# Designing a nanobody against an AraC family regulator

The target is an AraC family transcriptional regulator from Bacillaceae.

Target sequence: MKLLIQEAANKSLPALKLVGFRVLCRSGEEYVEEIPKAVDQLFVQKSEIPHVVTSNGYYGVFMVDACHPDVDGYWVCMEVGEFGELPEGMEELTIPEQTYATITYQGPHTYIMKAYRELHDWISKKGCERLLNTWHLEKYSAFPSSDKHLDVELYDTIRRGVIDGK

Starting nanobody, numbered sequentially: QVQLVESGGGLVQAGGSLRLSCAASRSTLSEYSIGWYRQAPGKQRELVADITTGSNTLYADSVKGRFTIARDNAKNTAYLQMNSLKPEDTAVYYCNALNRIRGTRDLWGQGTQVTVSS

A model of the two together, with the target as the first chain:
């Protein structure tokens, strides 16, 4: 089973418009159980969302170290070009224009933490700062399959350090 | 404010064993993925082992079959059992805690020295 992690980089994205489900749990164990259910429901209902930018994948997003209950949770969403009629049970979410450190992971779902650790190590080595109370993105290129293989791009919001400018 | 404290390092002969511990005093480690890193003089710090909140494990190729990471959530502690130690395992070992979903800052310990003599 092949595992591939691409070299990390920085990338700026324009604001994103997202539509989907908010998952709010008490513990990491509950998130492990509940996020896949929400992703499956998103797959079932994605055709009800107007103006979807791409239908073959989805976003998982969360507020880093959320300190307000209104922004706590994990959202599983489709990107839209504009907001339209909102399907039952779904929410709109706007992610502001931000700069990210990003890394791509392809491999078994059980090893995604290796990519997170490599991304955090890269940010530290570059002298950048991971921001709190900002959005983190997991961009999945496909909905889950039976082989539990992921193709995901991780996006940590950063403030650029001065080390790169030496 | 989570603080991580490593213990269990020391001097051991090649072929010997050590068990490292990582404890937190203020937070519940069960909410974190726990990683052990090591750094030898003049080298970059490298991930040696990782255990997720769901108890999935990952090992560096250089330690597979010799090292075992575990967690004891009741004691709020993670462990690295190091068997069949080699001189090339000599390094300062660091514990790291990471909460993927909450995205908090990584937490680090101060490190514990492991020295494997030939």

All structures and binding effects here are model predictions, and experiments might show something different.

## CDR2 and CDR3

Round 1 changes the nanobody's N to D at position 56, L to R at 58, L to V at 98 and R to G at 102. Predicted binding is sharply reduced, and no reliable complex emerges. The original residues have plenty to lose: L58 lies against the target's Y111 and K114, L98 against its M113, R117 and H120, and R102 pairs with its D72.

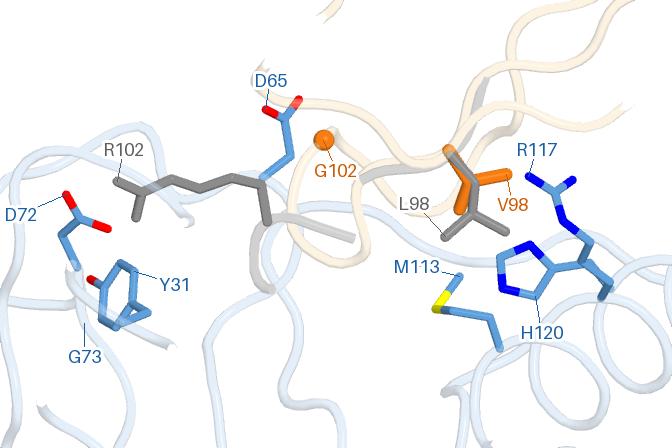
R102G and L98V laid onto the earlier pose near target D72, M113 and R117, with old side chains gray, new ones orange and target residues blue. Only one of the repeated predictions is pictured each time, with dashes for its possible hydrogen bonds; the description keeps to bonds found in a majority of the models.

Round 2 tries T to I at position 57 and N to L at 96, and scores far below the starting design, with no trustworthy pose. N96 hydrogen-bonds to the target's R117, which a leucine side chain cannot do. That seems a likelier cost than replacing T57, which only grazes target Y111.

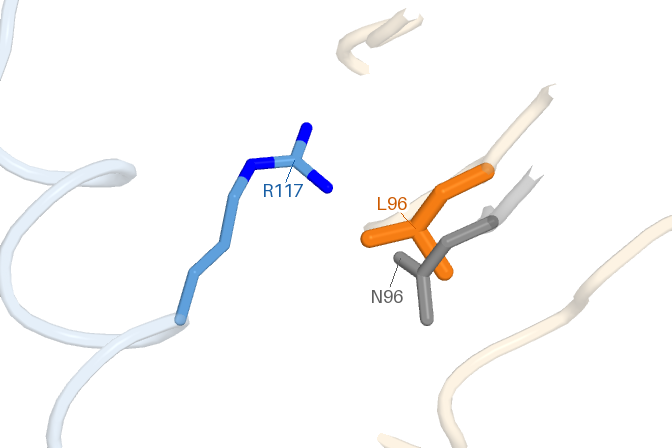
N96L beside target R117.

Round 3 combines T to Y at position 57, R to Y at 100, I to Y at 101 and D to T at 106. The set is predicted to be strongly deleterious. Y100 still packs and hydrogen-bonds to the target's E138, but lacks arginine's salt bridge there and its bond to target Y140. Y101 shifts away from target Y74, and T106 loses the hydrogen bond to target H120.

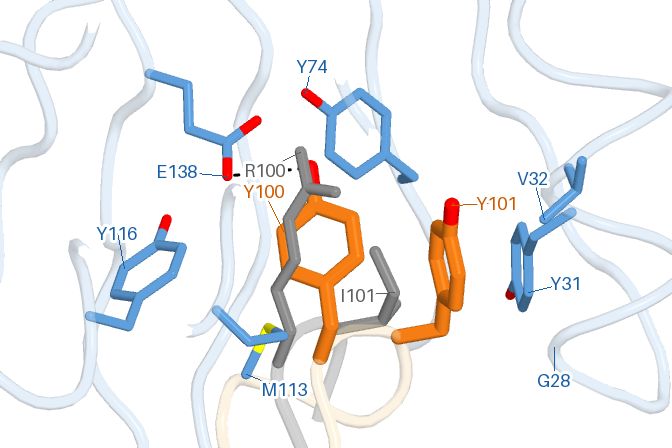
R100Y and I101Y among target Y31, Y74, M113 and E138.

Round 4 brings D to R at position 50, L to F at 58, R to P at 102 and T to N at 104. These are predicted to impair binding severely, leaving the pose uncertain. D50 forms a salt bridge with the target's R117, so an arginine there plausibly turns attraction into repulsion. Proline also lacks the charge that pairs R102 with target D72.

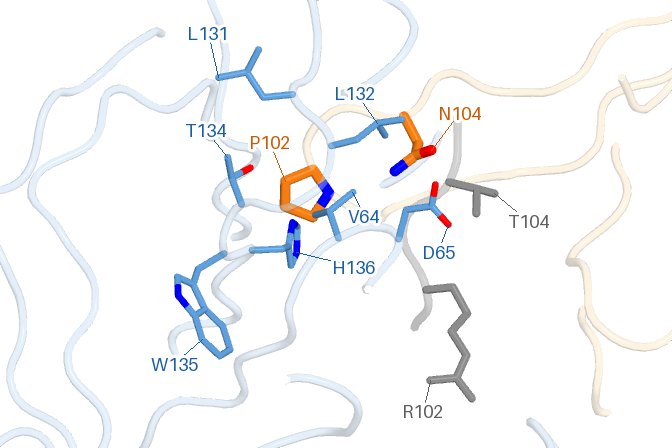
R102P and T104N laid onto the earlier pose, near target V64, D65 and L132.

In round 5, N becomes D at position 96, R becomes L at 100, G becomes A at 103 and R becomes L at 105. The variant scores far below the start and finds no convincing placement. Leucine cannot reproduce R100's polar links to the target's E138 and Y140, though any of the four mutations could contribute.

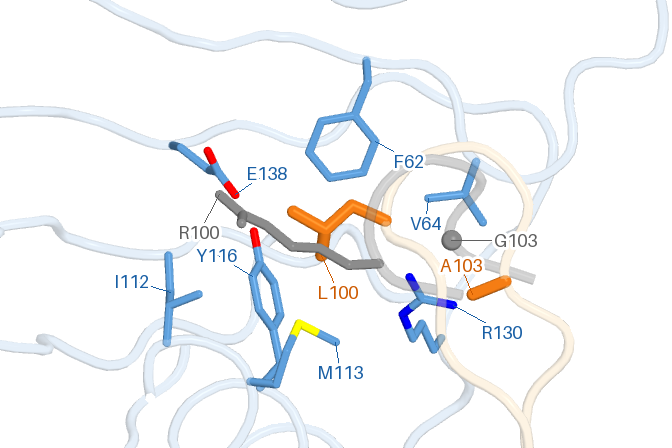
R100L and G103A near target V64, M113, R130 and E138.

Round 6 makes I to D at position 34, D to M at 50, T to M at 57 and L to Q at 98. The combination is predicted to be highly damaging, with no dependable pose. It removes both an acidic and a hydrophobic partner of the target's R117. I34 hardly reaches the target, but a charge at this normally inward-facing position may disturb the nanobody's fold.

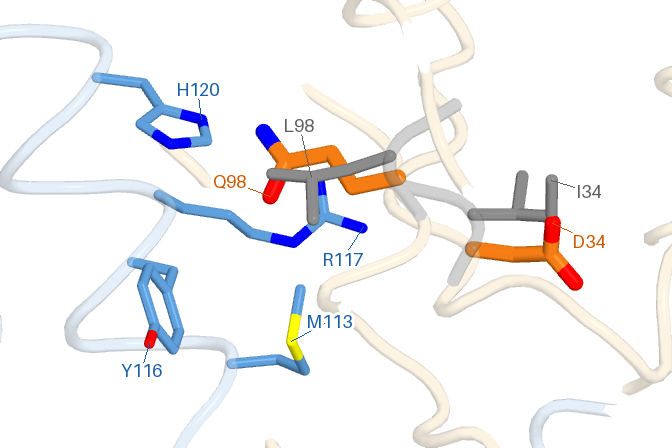
L98Q and I34D near target M113, R117 and H120.

## The edges near target T110 and L132

Round 7 changes T to N at position 52 and R to I at 105. Predicted binding is improved, and this becomes the working design. T52 had no stable contact, whereas N52 hydrogen-bonds to the backbone of the target's T110, and the nanobody's T57 gains a backbone bond to target Y111. I105 keeps arginine's packing against target L132, a natural partner for a nonpolar side chain.

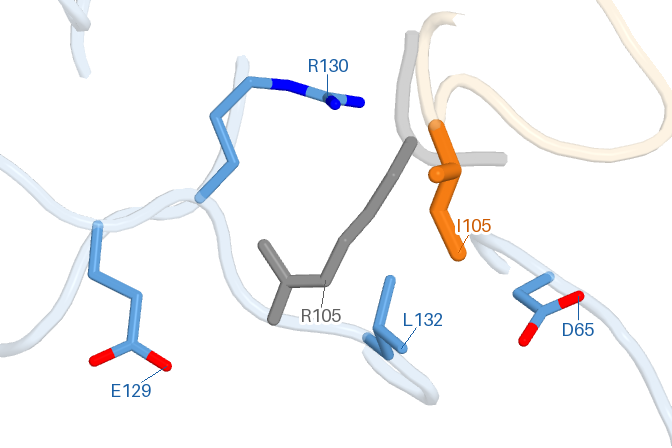
R105I beside target R130 and L132.

Round 8 tests D to V at position 50 and N to S at 56. It scores far below the working design and yields no credible complex. Valine cannot form the salt bridge to the target's R117, and serine offers less surface than N56 for packing against target T110.

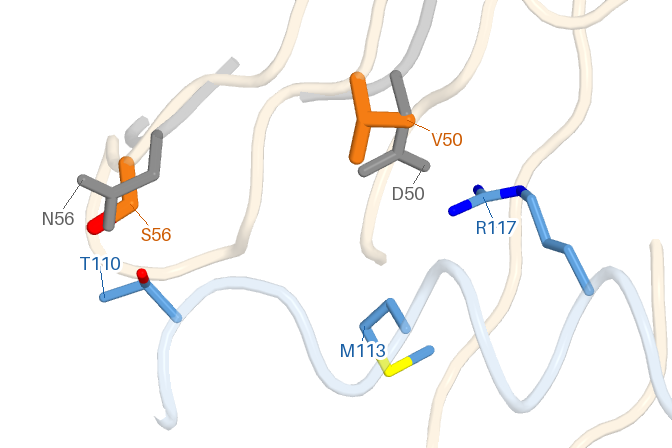
N56S and D50V near target T110, M113 and R117.

Round 9 pairs N to T at position 52 with L to I at 58, and is predicted to be deleterious. I58 touches the same target residues as leucine, Y111 and K114. Restoring T52, however, gives up the bond to target T110, and T57's bond to target Y111 goes too, suggesting a looser CDR2.

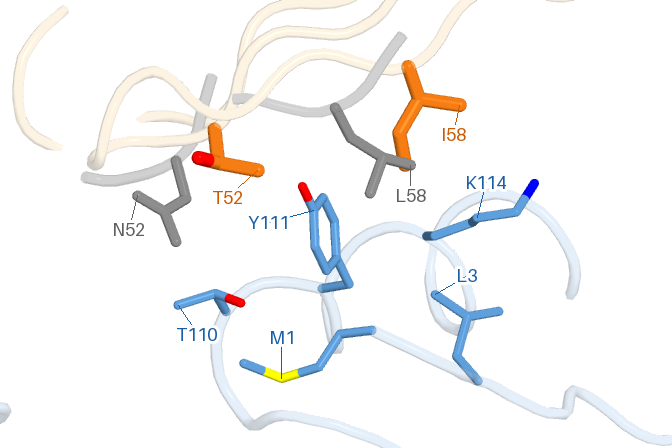
L58I and N52T near target T110, Y111 and K114.

## The target helix from I112 to H120

With L to N at position 98 and R to G at 102, round 10 sees predicted binding greatly reduced and the pose unresolved. Asparagine is a small, polar substitute for a leucine resting on the target's M113, R117 and H120. Glycine removes R102's salt bridge to target D72 and may make the loop floppier.

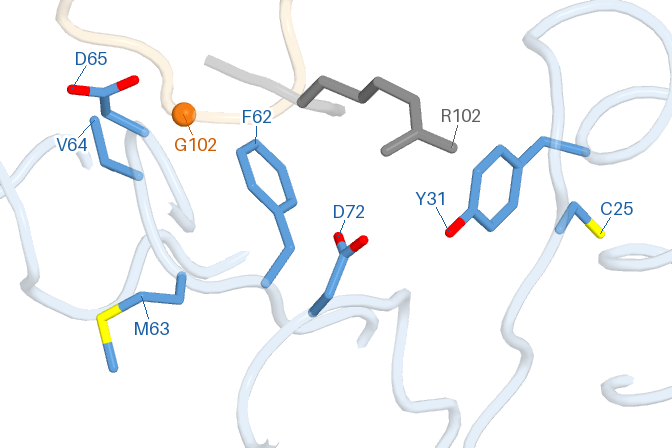
R102G laid onto the earlier pose, near target V64, D65 and D72.

Round 11 changes L to I at position 98 and I to S at 101, which is predicted to be very damaging. I98 keeps the target's M113 and R117 but no longer packs against H120. Where I101 sat against the aromatic rings of target Y31 and Y74, serine makes only glancing contact. Both mutations thin out the packing.

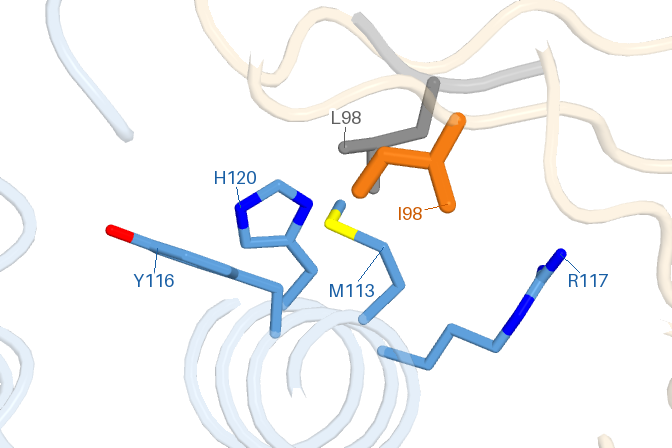
L98I facing target M113, R117 and H120.

Round 12 introduces D to E at position 50 and T to P at 57. The pair is predicted to be beneficial and joins the working design. E50, one carbon longer, keeps the salt bridge to the target's R117 while also packing against target K114 and bonding to its backbone. P57 preserves the backbone bond to target Y111 and may stiffen the loop. The nanobody's S33 and Y37 also gain contacts with R117.

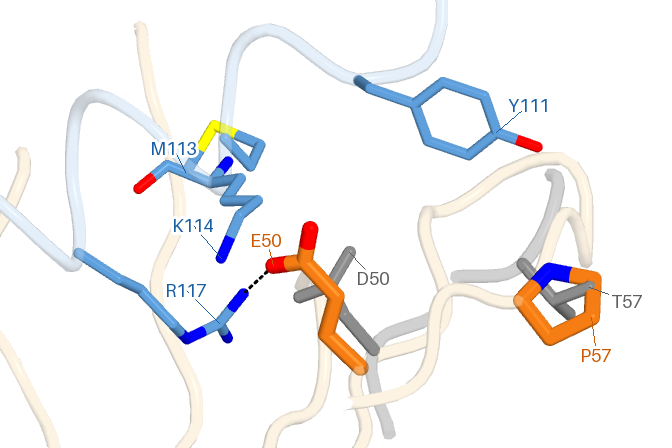
D50E and T57P near target Y111, K114 and R117.

Round 13, S to P at position 33 and L to T at 58, scores far below the working design, with no reliable binding pose. S33 hydrogen-bonds to the target's R117 through both backbone and side chain, and proline has no hydroxyl to offer. Threonine probably covers target Y111 and K114 less well than leucine.

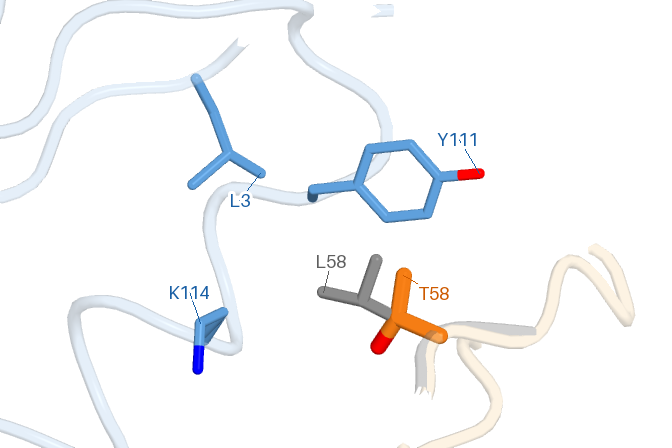
L58T laid onto the earlier pose, near target L3, Y111 and K114.

## CDR3 and the target surface from V64 to E138

Round 14 swaps R to K at position 100 and G to E at 103. Predicted binding is reduced. K100 still lies against the target's I112 and M113 but loses the links to E138 and Y140, so positive charge alone seems insufficient. E103 also places a negative charge close to target D65.

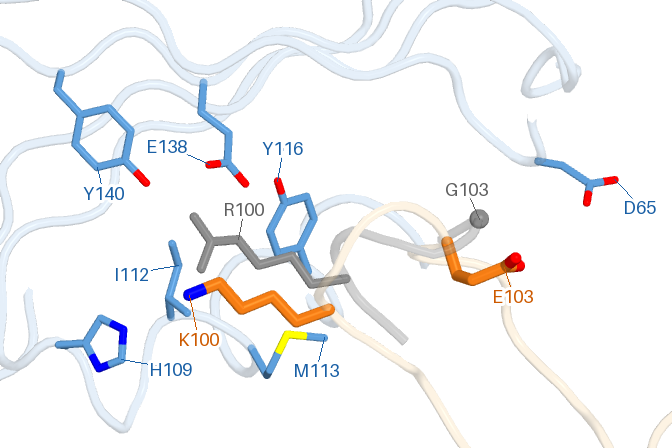
R100K and G103E near target D65, E138 and Y140.

Round 15 tries L to D at position 58 and R to F at 100, and is predicted to impair binding. D58 gains a salt bridge with the target's K114 but gives up leucine's packing. F100 leaves arginine's site and touches target V32 instead. The new charge pair apparently cannot repay these losses.

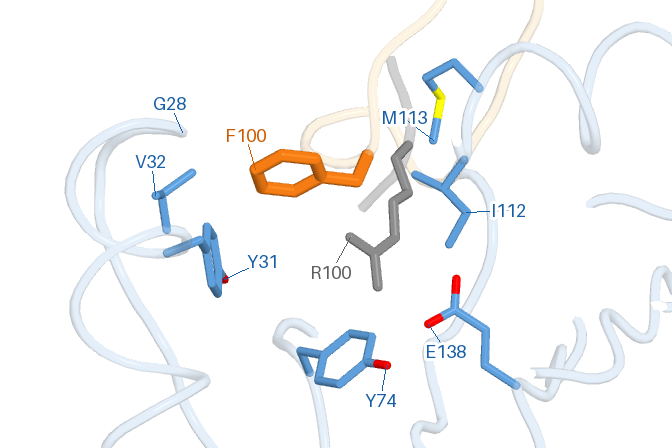
R100F among target V32, I112, M113 and E138.

Round 16 changes N to Q at position 96 and L to Q at 98. The result is predicted to be strongly deleterious, and no clear pose forms. Glutamine keeps N96's amide, but its extra length may spoil the bond to the target's R117. At 98, it puts a polar group where leucine packed.

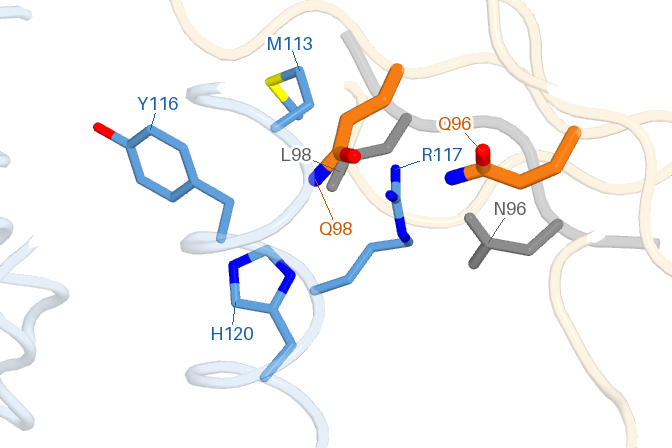
L98Q and N96Q near target M113, R117 and H120.

Round 17 makes N to S at position 52, N to R at 99, G to N at 103 and T to M at 104. The set is predicted to be advantageous and is carried forward. M104 keeps the backbone bond to the target's R130 and extends threonine's packing on F62 to V64 and Y116. N103 adds a backbone-to-backbone bond with target V64. R99 only brushes target M113, and S52 gives up the bond to target T110, so the gain probably comes from positions 103 and 104.

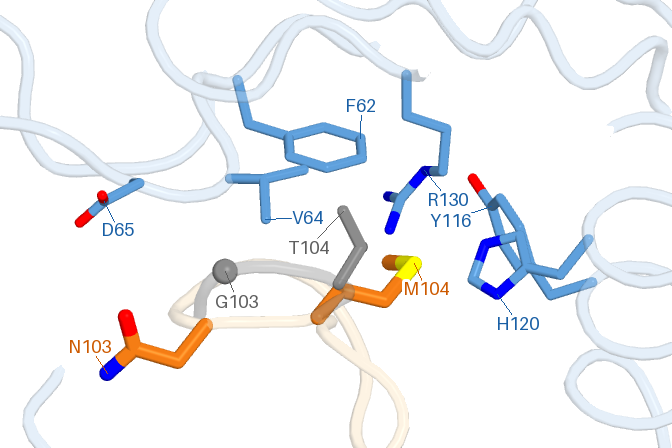
T104M and G103N near target F62, V64, Y116 and R130.

## What this target wants

The round 17 design is the best overall, scoring far above the start with a confidently predicted interface.

Final nanobody: QVQLVESGGGLVQAGGSLRLSCAASRSTLSEYSIGWYRQAPGKQRELVAEISTGSNPLYADSVKGRFTIARDNAKNTAYLQMNSLKPEDTAVYYCNALRRIRNMIDLWGQGTQVTVSS

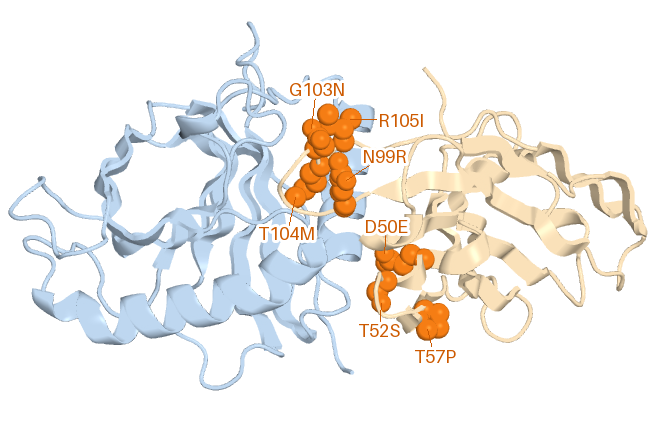
The whole final complex, with the target pale blue, the nanobody pale orange and side chains that differ from the start as orange spheres.

Every round changes several residues at once, so preferences at single positions are inferences. The predictions favor surrounding the target's R117 with an acid at nanobody position 50, preferably glutamate, hydrogen-bonding S33 and N96, and packing from Y37, L47 and L98. They favor leucine at 58, against target Y111 and K114, and arginine at 100, reaching target E138 and Y140.

Along the rest of CDR3, they favor hydrophobic side chains: I101 against the target's Y31, F62 and Y74, M104 against its F62, V64 and Y116, and I105 against its V64 and L132. The nanobody's R102, N103 and D106 supply hydrogen bonds, while its position 52 appears more flexible in what it accepts.

The predictions argue against losing the acid at 50, putting one at 103 near target D65, or replacing L58, N96, L98, R100, I101 or R102. Every variant that changes one of those six scores lower, even when the substitute is chemically similar.